The nanobody in this design covers a largely helical patch of alpha-ribazole phosphatase from Bacteroidota. Aromatic side chains line much of this surface, with charged residues and loops around them.

Target sequence: MEIHLIRHTAVENPENLCYGFAEMPLRENYVEDCKALDLGEEFDLVISSPSERCCLVGDHFKFDYTTDERLREMNFGSWEMKKWSEIPEKEINPWYQDFVNVKVPDGESLLDMEVRVSEFWKELTRRKDVSKVLIVTHGGVIRLIIRQILQFPLENLFHIQIDYGRKVIIRVSEDHVFIKGMNI

Starting nanobody: QVQLQESGGGLVQAGGSLKLSCTASGLTDDIVSLGWFRQIARKKREFVASIYLKSGETNYLDSVKGRFIISRDDAKNTLYLQMNSLKPEDTAVYYCAARRPLESWEYILGPFYWGQGTQVTVSS

This is the structural model for those sequences.
């Protein structure tokens, strides 16, 4: 199975709002951003995050995609749509100290997110009926999938950079897994 | 522009004490915290201690709790690290740091302004 993971194109966020589950618009010229993508055209299966910013990419290419809730970005709960600088210190300071384990108020922890992304990945990689898959998702989800393969500490997750509109290509077989490309 | 300058490093015998200083200039109102990191050769920078500017809350690496004390003199824009009961394992270059607010969670490992570093060497 060959799996292409793509991060949606750039969003419009001049105020540095915290967002994950909340909807955030793509920038006005996102059609031009989509035209610059090199996705290929032969996928047996296309799965998207339900977030509009991911679905708009799938819609641009006219893919017949399904959605999966496990592909959403981090649930930032009560922090959603607040400026990062305006999140209460009592809430964000513990998270700065331990972003892996600390659960965002009314949201999730990175560990909670890792569980749902891991379940999706295990379910996908067990399929025998598809050979080439496109996943349209978010930077956090792609990083967690790379972490499933490389098994580094979650504290190191953000040493990986996946730019807007870039992809990771993974080949999965019975005996081994290759990361064939990163941030391409 | 933010500038951080460390001083007070040096050579000390195990069990001894040192006090590090960091003078800060050009800090913006949005700085989240000031802190100390250290780097042992060929390893990544390791968090040592921090103080949050609004709350005054302090945090420490577990291995230095009870031995190191972070403090601040707002009038002098100076951050201190009192290091007591020093061990050879504390030998490192010590860096002063100022944490900026996030622009996105993918920058959680920073963003920091950094000083130049000061060497602390603890002999057995």
């Amino acid at each position: 199975m060959e799996i292409h993971l793509i991060r949606h194109t750039a969003v419009e966020n001049p105020e540095n709002l915290c967002y994950g589950f909340a909807e955030m618009p793509l920038r006005e010229n996102y059609v031009e951003d989509c035209k610059a993508l090199d996705l290929g055209e032969e996928f047996d299966l296309v799965i998207s995050s339900p977030s509009e910013r991911c679905c708009l990419v799938g819609d641009h290419f006219k893919f017949d995609y399904t959605t999966d809730e496990r592909l959403r970005e981090m649930n930032f709960g009560s922090w959603e749509m607040k400026k990062w600088s305006e999140i209460p210190e009592k809430e964000i300071n513990p998270w700065y100290q331990d972003f892996v384990n600390v659960k965002v108020p009314d949201g999730e922890s990175l560990l909670d997110m890792e569980v749902r992304v891991s379940e999706f990945w295990k379910e996908l990689t067990r399929r025998k009926d598809v050979s080439k898959v496109l996943i349209v998702t978010h930077g956090g989800v792609i990083r967690l999938i790379i972490r499933q393969i490389l098994q580094f500490p979650l504290e190191n997750l953000f040493h990986i950079q996946i730019d807007y509109g870039r992809k990771v290509i993974i080949r999965v077989s019975e005996d081994h897994v290759f990361i064939k490309g990163m941030n391409i | 522009q933010v500038q951080l300058q460390e001083s007070g490093g040096g050579l000390v015998q195990a069990g001894g004490s040192l006090k590090l200083s960091c003078t800060a200039s050009g800090l913006t109102d949005d700085i989240v915290s000031l802190g100390w990191f250290r780097q042992i050769a060929r390893k990544k920078r390791e968090f040592v201690a921090s103080i949050y500017l609004k709350s005054g809350e302090t945090n420490y690496l577990d291995s230095v709790k009870g031995r190191f004390i972070i403090s601040r003199d707002d009038a002098k824009n100076t951050l201190y690290l009192q290091m007591n009961s020093l061990k050879p394992e504390d030998t490192a270059v010590y860096y002063c740091a100022a944490r900026r607010p996030l622009e996105s969670w993918e920058y959680i490992l920073g963003p920091f302004y950094w000083g130049q570093g000061t060497q602390v060497t603890v002999s057995s």

The binder's CDR3 loop makes most of the contacts. Its Trp105 sits among target residues including Met74, Phe76, Trp84, Trp95 and Phe158, while CDR2 meets the target's Glu89, Asn93 and Gln97. Numbering is sequential along each chain and follows no antibody scheme.

All structures and binding outcomes here are computed from models of the complex, not measured. Each round makes substitutions in the parent, the best binder so far, and is compared with it.

## Round 1: Val32, Lys54 and Pro101

Three substitutions come together: valine 32 to glutamine, lysine 54 to isoleucine and proline 101 to glycine. The old residues respectively graze the target's Tyr96, touch Glu89 and rest against Ser85.

Predicted binding is reduced. None of the replacements keeps a steady contact, which may explain the loss, though no single one can be blamed.

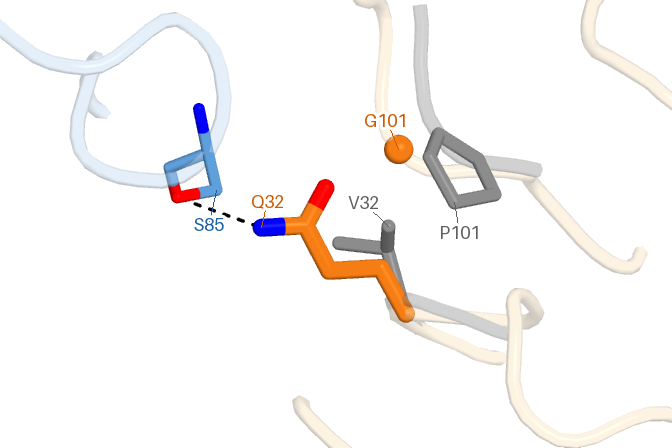
Valine 32 to glutamine and proline 101 to glycine near target Ser85, with the old binder overlaid on the new pose (old side chains gray, new orange, target blue). Only one of the repeated predictions is pictured each time, with dashes for its possible hydrogen bonds; the text follows the consensus of the predictions, so the two can differ.

## Round 2: Tyr52, Glu103 and Ile108

This round changes tyrosine 52 to arginine, glutamate 103 to isoleucine and isoleucine 108 to leucine. On the target, Tyr52 touches Asn93 and hydrogen-bonds to Gln97, Glu103 meets Asn16, and Ile108 nestles among Trp95, Tyr96, Phe99 and Phe158.

The modelled interaction gets weaker. The pose shifts and Arg52 forms a salt bridge with the target's Glu89. Ile103 still meets Asn16, but Leu108 loses Tyr96, perhaps because its different branching fits the aromatic cluster less well.

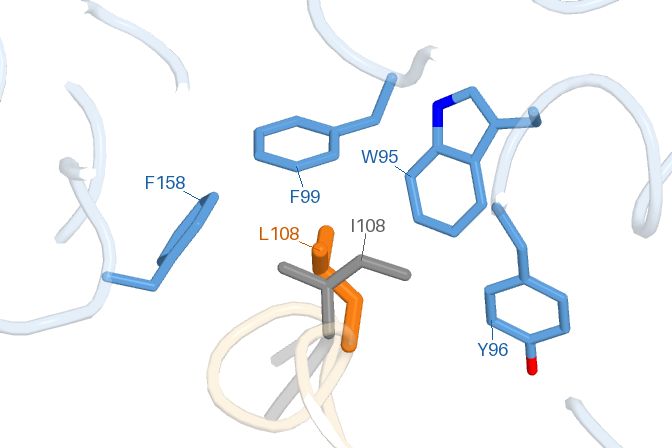
Isoleucine 108 to leucine, with target Trp95, Tyr96, Phe99 and Phe158.

## Round 3: Ser104

Next is serine 104 to isoleucine, at a position that only brushes the target's Trp84.

The result is a predicted loss. Ile104 makes the same faint contact, and the binder's Asn59 leaves target Gln97 while other contacts form. These changes offer no clear explanation.

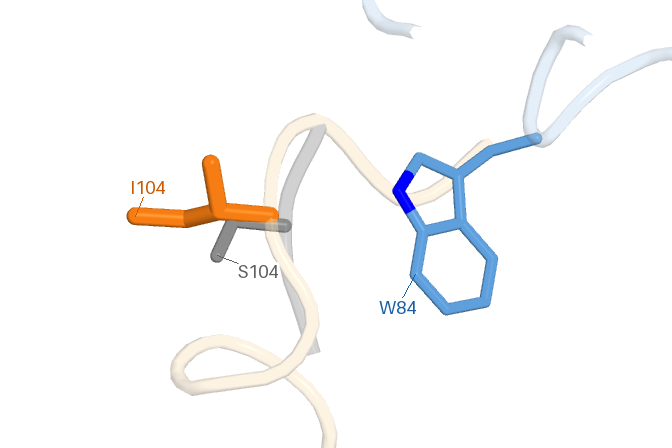
Serine 104 to isoleucine beside target Trp84.

## Round 4: Tyr52, Leu109 and Pro111

Here the substitutions are tyrosine 52 to arginine, leucine 109 to tyrosine and proline 111 to alanine. Tyr52 contacts the target's Asn93 and Gln97, Leu109 lies against Phe99, Phe158 and His159, and Pro111 has no steady partner.

Predicted binding is improved, and this design becomes the parent. In a shifted pose, Tyr109 keeps the leucine's contacts and adds hydrogen bonds to the target backbone at Glu155, Leu157 and Phe158. Arg52 pairs with target Glu89 and bonds to the backbone of Ser85 and Ile87, while Ala111 reaches Tyr96. The new polar contacts plausibly help, but this round cannot divide the credit.

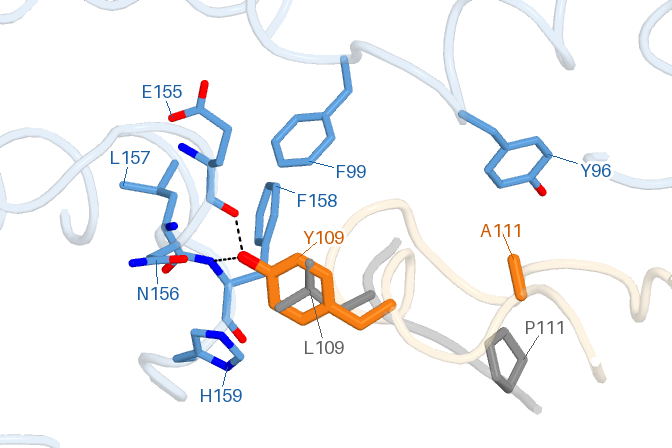
Leucine 109 to tyrosine and proline 111 to alanine, with target Tyr96, Phe99 and Glu155 through His159.

## Round 5: Leu102, Glu106 and Phe112

The substitutions are leucine 102 to glycine, glutamate 106 to aspartate and phenylalanine 112 to proline. Leu102 touches the target's Trp84, Trp95 and Tyr96, Glu106 forms salt bridges with Arg7 and Arg143, and Phe112 leans on Tyr96.

The predicted loss is large, and the model cannot place the binder reliably. Removing two hydrophobic side chains while shortening an acidic one may simply take away too much.

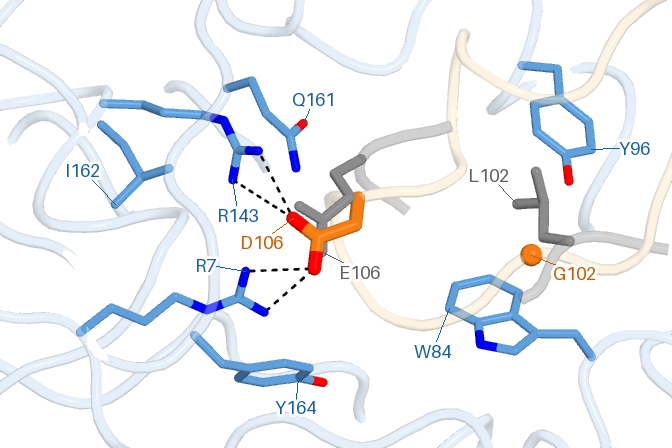
Glutamate 106 to aspartate and leucine 102 to glycine, with target Arg7, Trp84, Tyr96 and Arg143.

## Round 6: Glu106

Changing glutamate 106 to tryptophan replaces the partner of the target's Arg7 and Arg143, which also touches Phe158.

This is predicted to be damaging. Trp106 lies against Arg143 and Phe158 but cannot form salt bridges, suggesting that this positive site values charge over bulk.

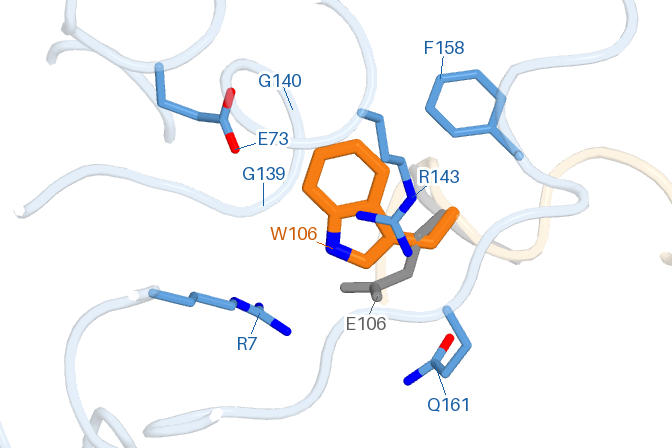
Glutamate 106 to tryptophan, with target Arg7, Arg143 and Phe158.

## Round 7: Ser104

The serine skimming the target's Trp84 is changed again, this time serine 104 to valine.

Predicted binding is essentially unchanged, and the parent stays. Val104 only grazes target Trp84 and Tyr164, so it probably has little to contribute.

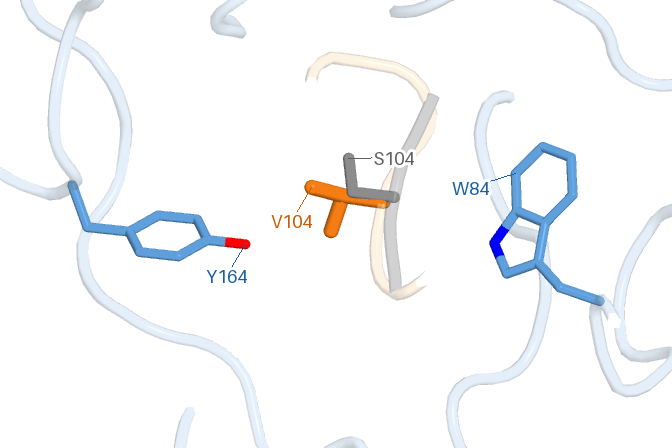
Serine 104 to valine near target Trp84 and Tyr164.

## Round 8: Arg52

With arginine 52 to threonine, a short side chain replaces one bonded to the target's Glu89 and to the backbone of Ser85 and Ile87.

The substitution is predicted to be tolerated, though it is not carried forward. Thr52 touches Glu89 without any of those bonds. They seem to be worth little overall, perhaps because water competes for the same groups.

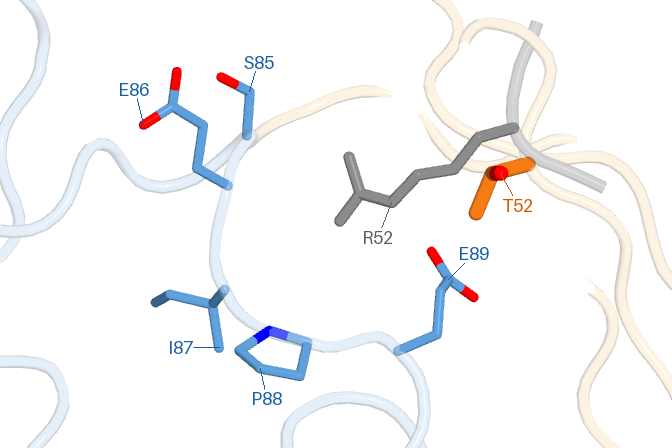
Arginine 52 to threonine, with target Ser85 through Glu89.

## Round 9: Glu103

The substitution is glutamate 103 to proline, where the glutamate rests against the target's Asn16.

The modelled interaction gets stronger, giving a new parent. Pro103 makes only light contact with target Asn16 and Trp84. Because proline restricts the backbone, it may help hold CDR3 in its bound shape.

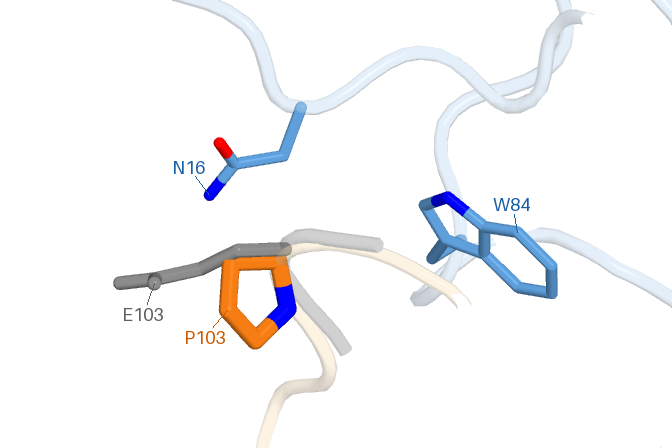
Glutamate 103 to proline beside target Asn16 and Trp84.

## Round 10: Tyr109

Now comes tyrosine 109 to aspartate. The tyrosine lies against the target's Phe99, Phe158 and His159 and hydrogen-bonds to the backbone from Glu155 to Phe158.

Predicted binding is sharply reduced. Asp109 retains only a faint contact with His159. It is probably too short to reach the backbone, and its charge is ill suited to the aromatic neighbors.

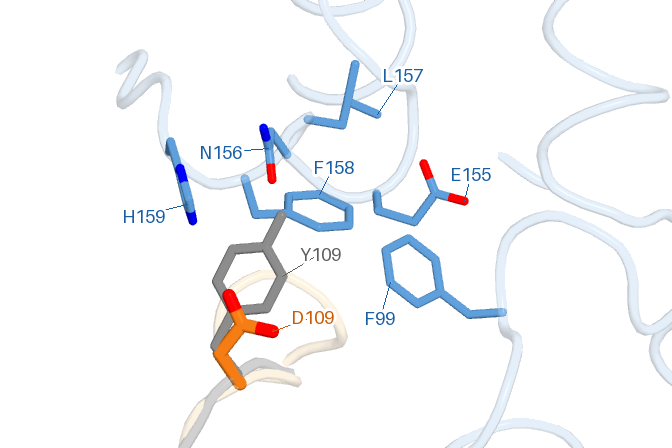
Tyrosine 109 to aspartate, with target Phe99 and Glu155 through His159.

## Round 11: Tyr109

Changing tyrosine 109 to leucine restores the starting residue beside the target's Phe99 and the Glu155 to His159 stretch.

This brings a predicted loss, smaller than with aspartate. Leu109 touches target Phe158 and His159 but loses Phe99 and the hydrogen bonds. Hydrophobic contact apparently supplies only part of what tyrosine offers.

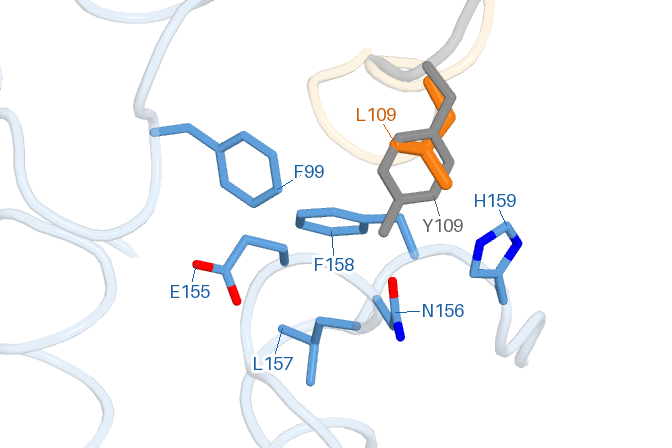
Tyrosine 109 to leucine, with target Phe99 and Glu155 through His159.

## Round 12: Arg52, Tyr109 and Ala111

This round combines arginine 52 to asparagine, tyrosine 109 to leucine and alanine 111 to proline. On the target, Arg52 pairs with Glu89, Tyr109 bonds to the backbone around Leu157, and Ala111 touches Tyr96.

The modelled interaction gets much weaker. Asn52 hardly reaches Glu89 and Leu109 lacks the hydrogen bonds, while Pro111 keeps Tyr96. The loss exceeds that from leucine alone, so one or both other substitutions probably add to it.

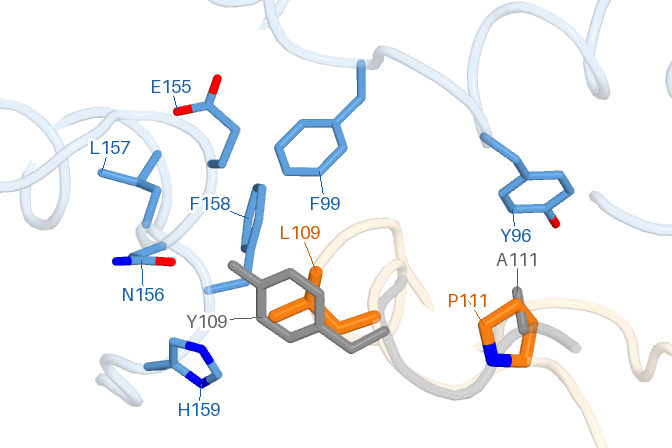
Tyrosine 109 to leucine and alanine 111 to proline, with target Tyr96, Phe99 and Glu155 through His159.

## Round 13: Pro103

The substitution proline 103 to leucine alters a residue lightly touching the target's Asn16 and Trp84.

Predicted binding is reduced. Leu103 grazes the same residues, which fits the idea that proline contributes through loop shape.

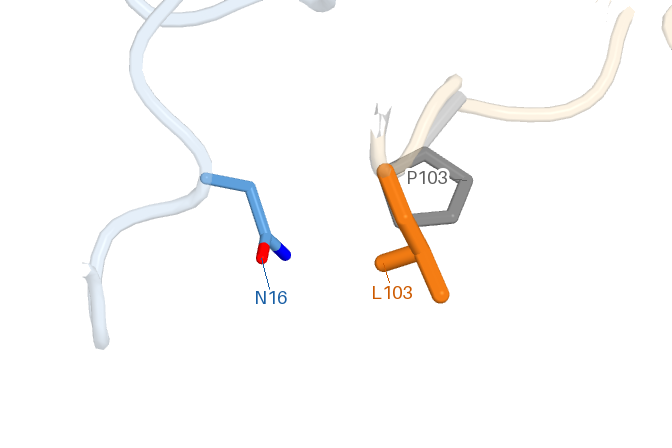
Proline 103 to leucine beside target Asn16.

## Round 14: Ser50, Glu106 and Tyr109

Here the design carries serine 50 to isoleucine, glutamate 106 to serine and tyrosine 109 to phenylalanine. The old residues respectively bond to the target's Glu89, its Arg7 and Arg143, and its backbone from Glu155 to Phe158.

The combination is predicted to be damaging. Ile50 still touches Glu89, Ser106 meets Phe158, and Phe109 keeps most of the ring's contacts. All three lose their polar bonds, a likely cause, though their shares are unknown.

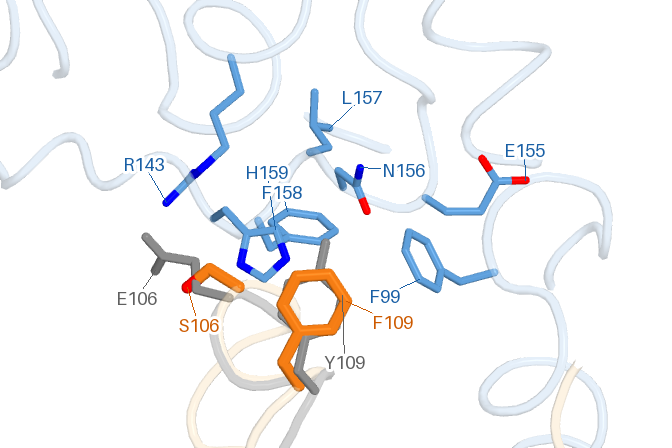
Tyrosine 109 to phenylalanine and glutamate 106 to serine, with target Phe99, Arg143 and Glu155 through His159.

## Round 15: Leu102

Changing leucine 102 to aspartate replaces a side chain resting on the target's Trp84 and Tyr96.

A predicted loss follows. Asp102 just brushes Trp84 and loses Tyr96, probably because a short, charged group covers aromatic rings poorly.

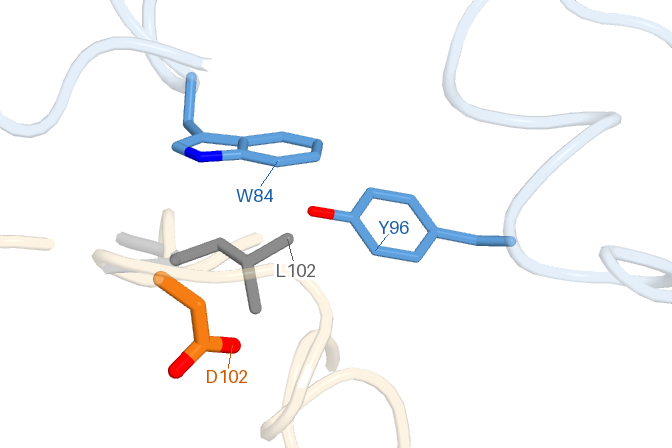
Leucine 102 to aspartate, with target Trp84 and Tyr96.

## Round 16: Pro101

Next is proline 101 to aspartate. In this parent, the proline has no lasting contact with the target.

The substitution is predicted to be advantageous and is carried forward. Asp101 skims the target's Asn16, Trp84 and Ser85, contacts too slight to explain the gain.

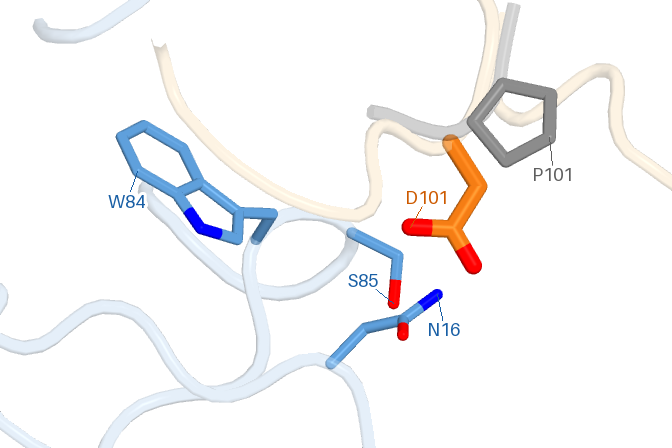
Proline 101 to aspartate near target Asn16, Trp84 and Ser85.

## Round 17: Phe112

With phenylalanine 112 to glycine, the binder gives up a ring that leans on the target's Tyr96.

Predicted binding is greatly reduced. Gly112 has no steady contact, and the binder's Phe47 loses target Pro94 as nearby contacts rearrange. The phenylalanine may both cover Tyr96 and support CDR3.

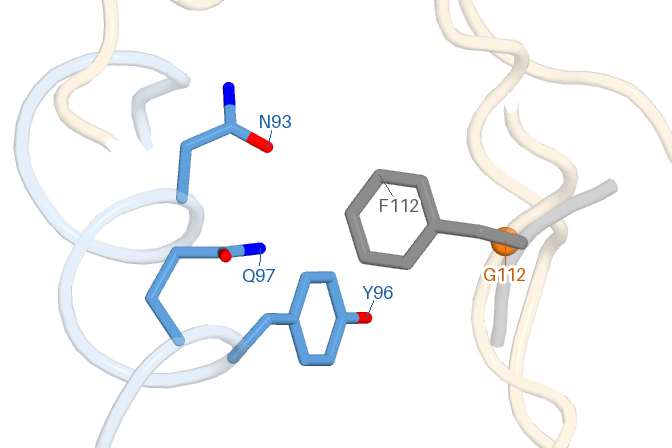
Phenylalanine 112 to glycine, with target Asn93, Tyr96 and Gln97.

## What this target wants

The best design comes from round 16, with a confidently modelled interface and predicted binding far better than at the start. It carries Arg52, Asp101, Pro103, Tyr109 and Ala111.

Best sequence: QVQLQESGGGLVQAGGSLKLSCTASGLTDDIVSLGWFRQIARKKREFVASIRLKSGETNYLDSVKGRFIISRDDAKNTLYLQMNSLKPEDTAVYYCAARRDLPSWEYIYGAFYWGQGTQVTVSS

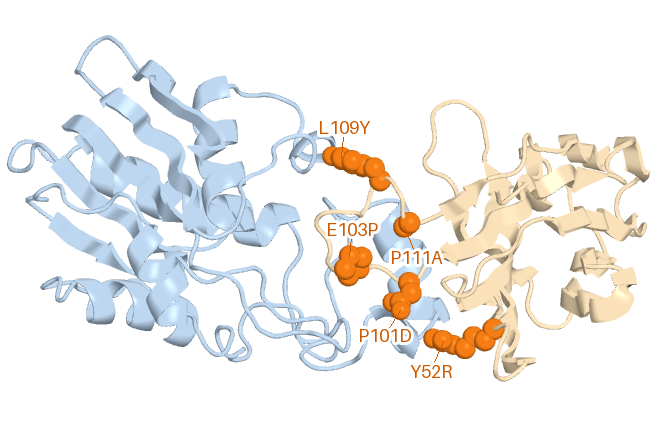
The whole final complex, target pale blue and binder pale orange, with side chains that differ from the start as orange spheres.

The predictions favor hydrophobic cover for the target's aromatic surface, with the binder's Leu102 and Phe112 against Tyr96. Binder residues Trp105 and Ile108 also sit deep in this surface, although the first is never varied and the second only in combination.

Two sites call for specific polar chemistry. Glutamate at binder position 106 matches the target's Arg7 and Arg143, and tyrosine at 109 combines contact with Phe99 and Phe158 with hydrogen bonds to the neighboring backbone. Within CDR3, the models also prefer proline at 103 and aspartate at 101, despite their sparse contacts.

Elsewhere there is some latitude: binder position 52 accepts arginine or threonine, and 104 accepts serine or valine, though isoleucine there is a predicted loss. The models argue against putting aspartate at 102 or 109, trading the charge at 106 for bulk, or stripping the ring from 112.